# A nanobody against a Listeriaceae DUF7352 domain-containing protein

The starting design is a 121-residue nanobody that sits across several strands and neighbouring loops of its target, a DUF7352 domain-containing protein from Listeriaceae.

Target: MNWKIYKYELEIKDSQTIDVPAESVVLSIKNQHEKPVLYVLSDLDCERKGYIRIECRGTGHPCTGTEPFEIVETVLLDDGNLVFHFFTHRMPIPYRQSIS

Starting nanobody: QVQLVETGGGSVQAGDSLTLSCAASERTDSFYVMGWYRQVPGKEREPVAALIIRLNRTNYADSVEGRFTISRDNAKNTMYLRMSSLKPEDTAVYYCAAISVTEEMILLRYWGQGTQVTVSS

Numbering is sequential along each chain, without an antibody scheme. Binder V33, I52 and I99, one from each CDR, gather around target W3, while binder P47 and A50 meet target M1. Binder Y32 covers target V25, L27 and L41, and CDR3 residues V101, M105 and L107 spread over target I5, L27, K30 and Y39. In CDR2, L55 lies against target V25 and M91, and R57 forms a salt bridge with target E23.

Every structure and binding outcome here is computed, not measured.

## Y32->I/A50->V

Y32->I/A50->V is expected to leave binding about as it is. Isoleucine in CDR1 keeps target V25 and L41 but loses L27, and V50 only grazes target W3, where alanine met M1. The pose shifts and binder Y37 and I99 pick up M1, perhaps offsetting the losses. The starting design remains the parent.

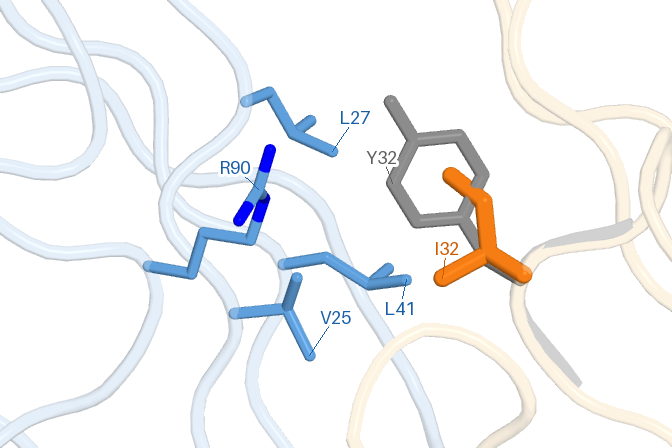
Y32->I beside target V25, L27, L41 and R90, with the old side chain gray, the new one orange and target residues blue. Dashes in these pictures mark polar contacts in a single prediction; only those that persist from model to model count as bonds in the text.

## L55->P/R109->E

If L55->P/R109->E is introduced, binding is predicted to improve greatly. Proline keeps target M91 and gives up V25, while the light touch of CDR3 position 109 moves from target W3 to M1. The nanobody resettles, bringing its V33 and Y37 onto target M1 and its I52 onto V25.

Proline restricts the backbone and may favor this seating of CDR2, but the charge reversal could matter too, and their effects cannot be separated. Both go into the new parent.

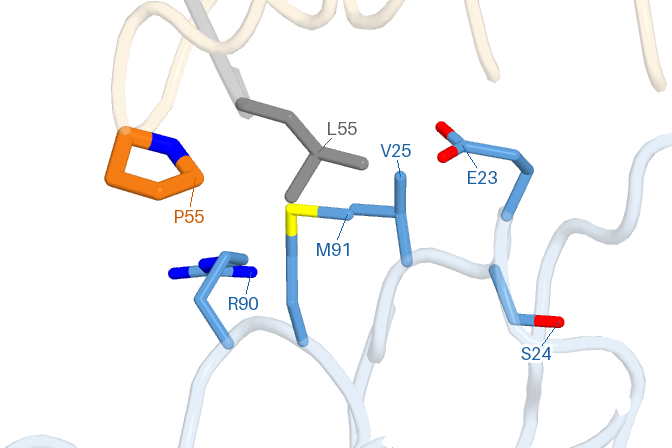
L55->P with target E23, S24, V25, R90 and M91.

## A98->F

Under A98->F, predicted binding is worse. At this CDR3 position, phenylalanine only brushes target M1, as alanine does. Binder V33 loses M1 and I52 loses target V25, suggesting that the ring disturbs its neighbours without finding a surface of its own. The parent stays.

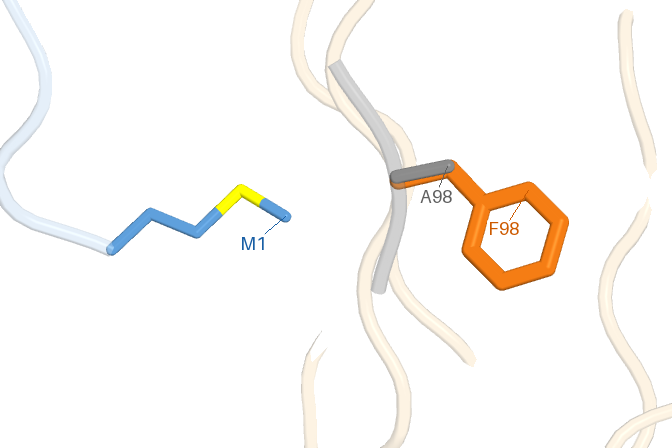
A98->F with target M1.

## Y32->Q

Y32->Q is expected to make little difference to binding. Glutamine still lies against target L27 and L41, though it loses V25. This hydrophobic patch apparently does not require an aromatic partner. The mutation is not kept.

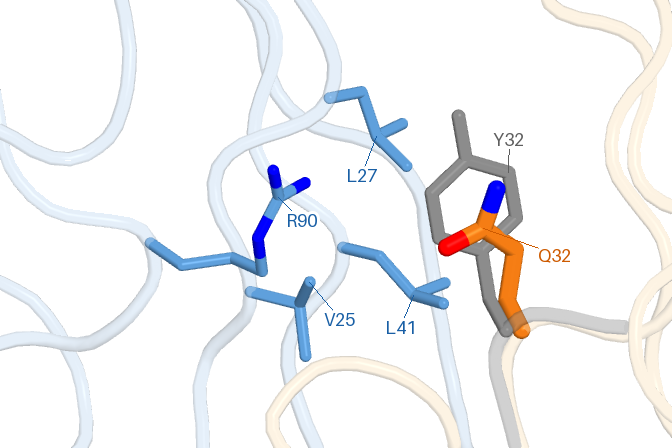
Y32->Q with target V25, L27, L41 and R90.

## V101->Y

If V101->Y is introduced, modelled binding weakens sharply. Valine in CDR3 rests against target I5 and L27, whereas the tyrosine variant cannot be placed reliably on the target. The ring may be too large for that spot, but there are no dependable contacts to confirm it. Valine stays.

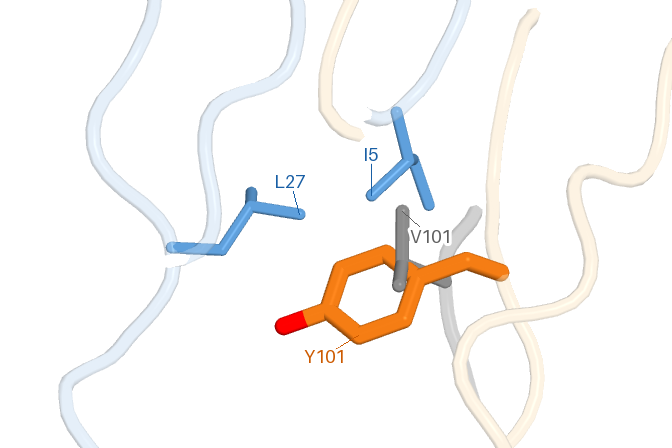
V101->Y with target I5 and L27.

## V33->L

Under V33->L, computed binding is far worse. Valine in CDR1 touches both target M1 and W3; leucine retains only W3, and binder Y32 next door loses target L41. Both side chains are hydrophobic, so shape is the likely issue, with the shorter, beta-branched valine fitting better. The parent is unchanged.

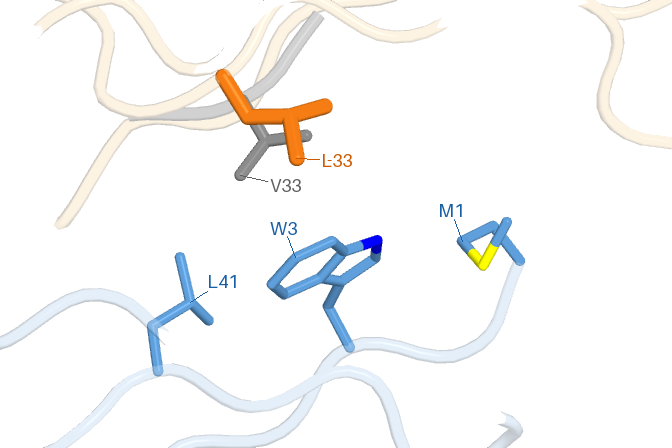
V33->L with target M1, W3 and L41.

## Y32->F/L107->W

Y32->F/L107->W is expected to weaken binding severely. In the parent, Y32 covers target V25, L27 and L41, and L107 meets target W3 and I5. The variant yields no trustworthy arrangement and is dropped. Since position 32 tolerates larger changes than losing a hydroxyl, the bulky tryptophan is the likelier cause, though it is not tested alone.

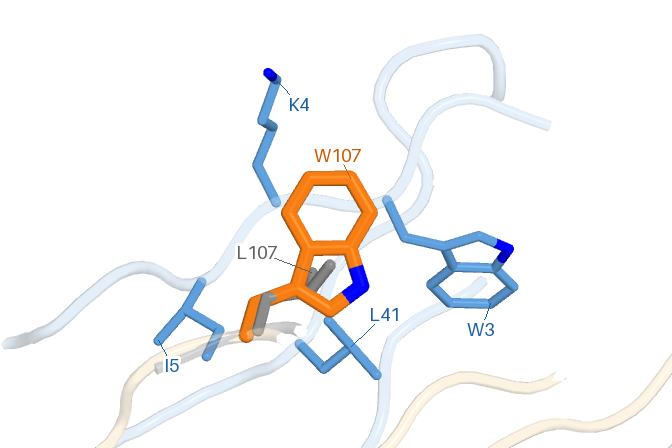
L107->W with target W3, K4, I5 and L41.

## M105->I/L107->M

With M105->I/L107->M introduced, predicted binding stays about the same. Isoleucine keeps target K30 and Y39 while trading L27 for I5, and methionine preserves leucine's contacts with target W3 and I5. This stretch of CDR3 seems to accept nonaromatic, hydrophobic side chains of similar size. Neither mutation is carried forward.

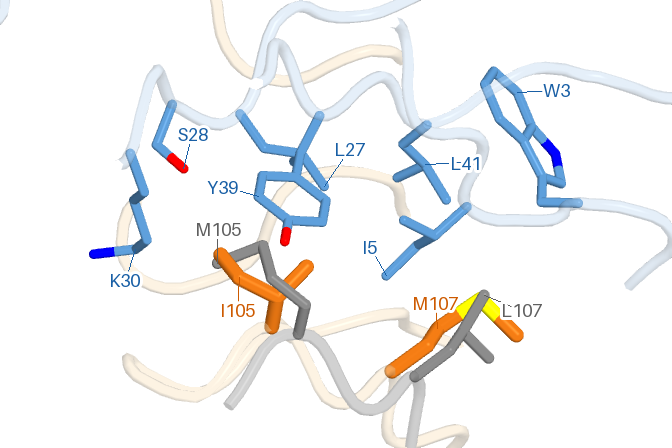
M105->I/L107->M with target W3, I5, L27, K30 and Y39.

## V101->A

Under V101->A, modelled binding is essentially unaffected. Alanine loses target L27 and scarcely reaches I5. Binder Y32, V33 and L107 also lose target L41, M1 and W3 respectively, while binder I99 gains L41. These mostly thinner contacts do not explain the even result, but position 101 appears to tolerate shrinking better than enlargement. The parent keeps valine.

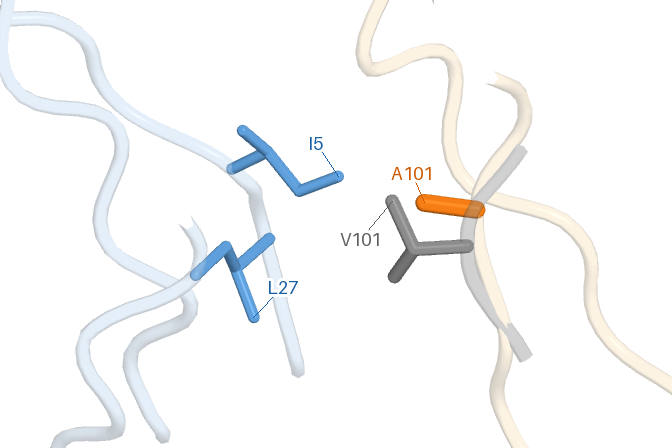
V101->A with target I5 and L27.

## R54->F/L107->F

R54->F/L107->F is expected to weaken binding greatly. In CDR2, phenylalanine rests against target R90, replacing an arginine that puts two positive charges close together. F107 adds target L41 to W3 and I5, while binder V33 loses target M1. The local changes look favorable, so the contacts explain little of this large loss. The variant is set aside.

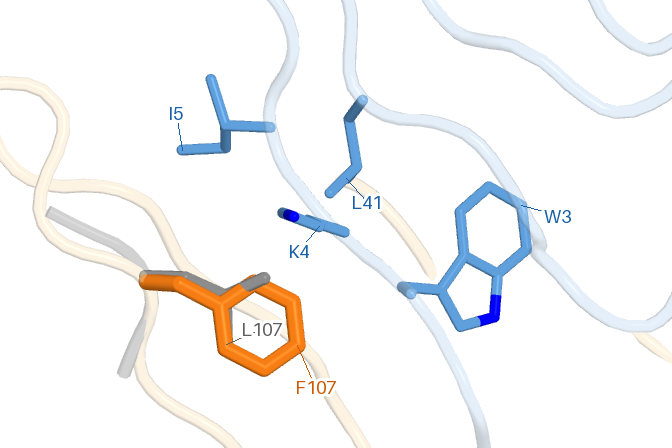
L107->F with target W3, K4, I5 and L41.

## R54->F/A98->N

If R54->F/A98->N is introduced, predicted binding falls steeply. F54 again meets target R90, and asparagine loses alanine's faint touch on target M1. Binder V33 and A97 come off M1 as A50 gains it, and binder I52 loses target V25. R54->F is common to two large losses, which makes it suspect, but neither variant isolates it. The parent stands.

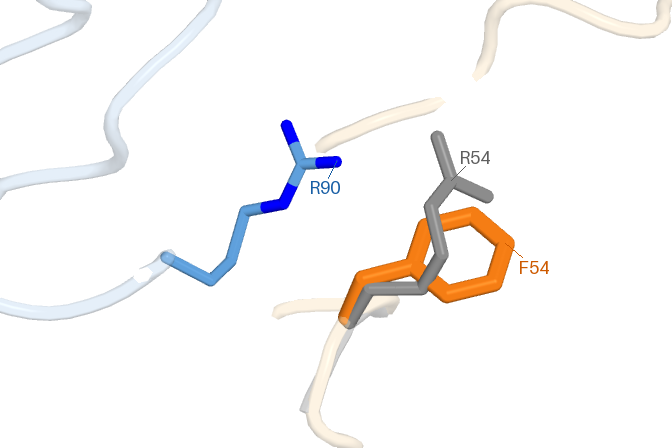
R54->F with target R90.

## I99->Y

Under I99->Y, computed binding is about the same. Tyrosine holds target W3 but releases M1, which exchanges binder V33 and A97 for P47 and A50. Binder L107 also reaches target L41. The interface seems to absorb the ring by redistributing contacts, and isoleucine is retained.

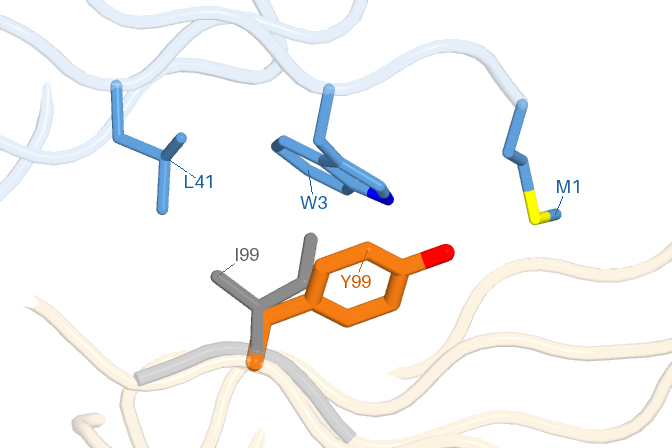
I99->Y with target M1, W3 and L41.

## Y32->E

Y32->E is expected to improve binding. Glutamate gives up target V25, keeps L27 and L41, and forms a salt bridge with target R90. Binder R54 also gains a backbone hydrogen bond to R90. Glutamine, similar in size and with the same nonpolar contacts, brings no gain, so the negative charge probably makes the difference. This variant becomes the parent.

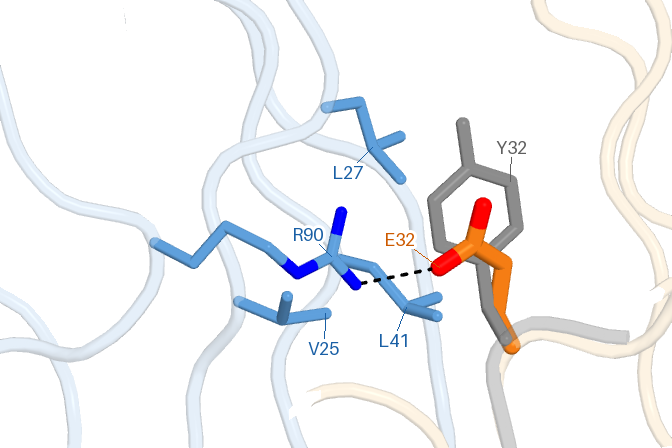
Y32->E with target V25, L27, L41 and R90.

## A98->S

If A98->S is introduced, binding is predicted to stay about level. Serine skims target M1 just as alanine does, with no contact changes elsewhere. A small side chain seems to suffice here, and the hydroxyl offers no evident benefit. Alanine stays.

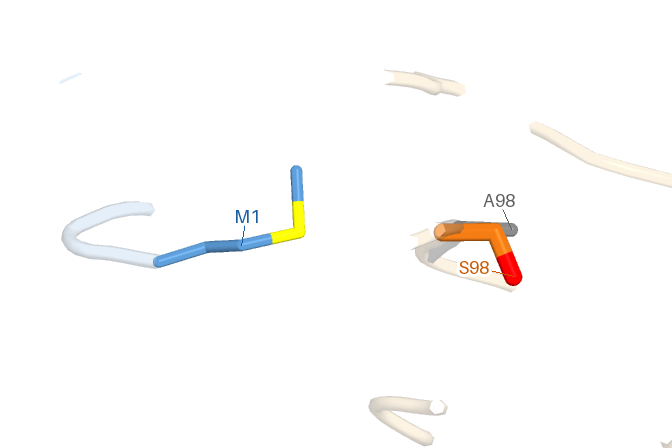
A98->S with target M1.

## R57->H

Under R57->H, predicted binding is better. Arginine pairs with target E23 but also sits near the positive target R48. Histidine, shorter and mostly neutral, hydrogen-bonds to E23 and keeps the contact with target M91, plausibly easing that repulsion.

Binder P55 now touches target R90, while R90 loses both its salt bridge to E32 and its backbone hydrogen bond with R54. That bridge is therefore not a fixed feature of the better models. H57 joins the parent.

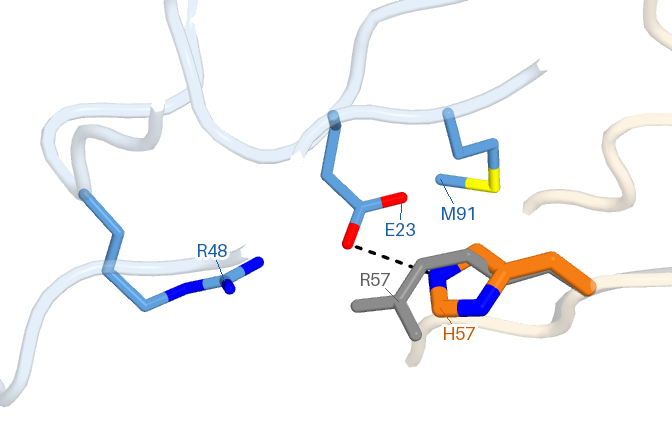
R57->H with target E23, R48 and M91.

## I99->V

I99->V is expected to leave binding much as it is. The shorter valine keeps target M1 and loses W3, the reverse of tyrosine at this position. Either contact can apparently be spared, perhaps because other binder residues also cover both. The parent keeps isoleucine.

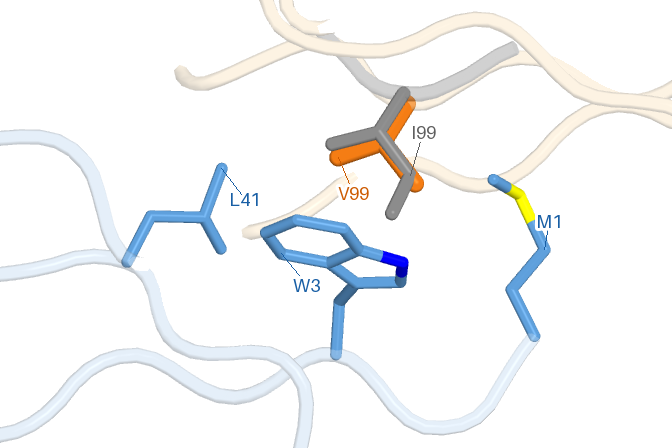
I99->V with target M1, W3 and L41.

## The final design

The best design carries Y32->E/L55->P/R57->H/R109->E. It is predicted to bind far better than the start, and its interface is modelled with confidence.

Final nanobody: QVQLVETGGGSVQAGDSLTLSCAASERTDSFEVMGWYRQVPGKEREPVAALIIRPNHTNYADSVEGRFTISRDNAKNTMYLRMSSLKPEDTAVYYCAAISVTEEMILLEYWGQGTQVTVSS

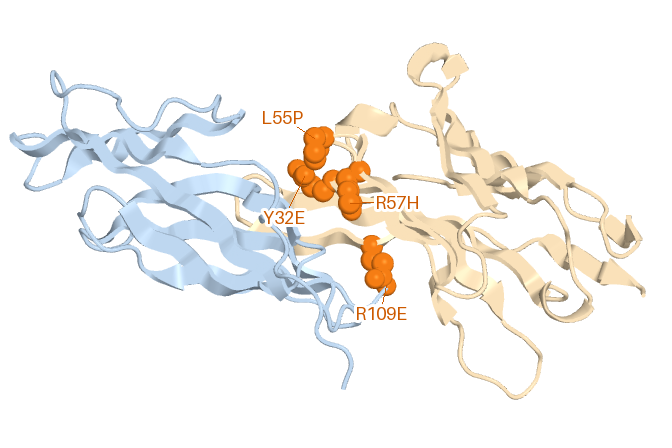
The whole final complex, with the target pale blue, the binder pale orange and the side chains that differ from the start as orange spheres.

## What this target wants from a binder

The predictions favor a close, largely hydrophobic fit around target M1, W3, I5 and L27. Binder V33, I52, I99 and L107 surround W3, while Y37, A97, I99 and W111 enclose M1, whose backbone hydrogen-bonds to binder E109. Medium-sized nonpolar side chains at binder 101, 105 and 107 cover the strands around target I5 and L27, with alanine also tolerated at 101.

Near target E23, R48, R90 and M91, the models prefer less positive charge on the binder: glutamate at 32, and histidine at 57 to retain a bond to E23. Proline at 55 lies against R90 and M91, though its benefit is seen only together with E109.

The predictions argue against extra bulk at binder 33, 98 and 101, whereas 99 accepts either valine or tyrosine. Aromatics at 54 and 107 also look unfavorable, although that evidence comes only from paired mutations.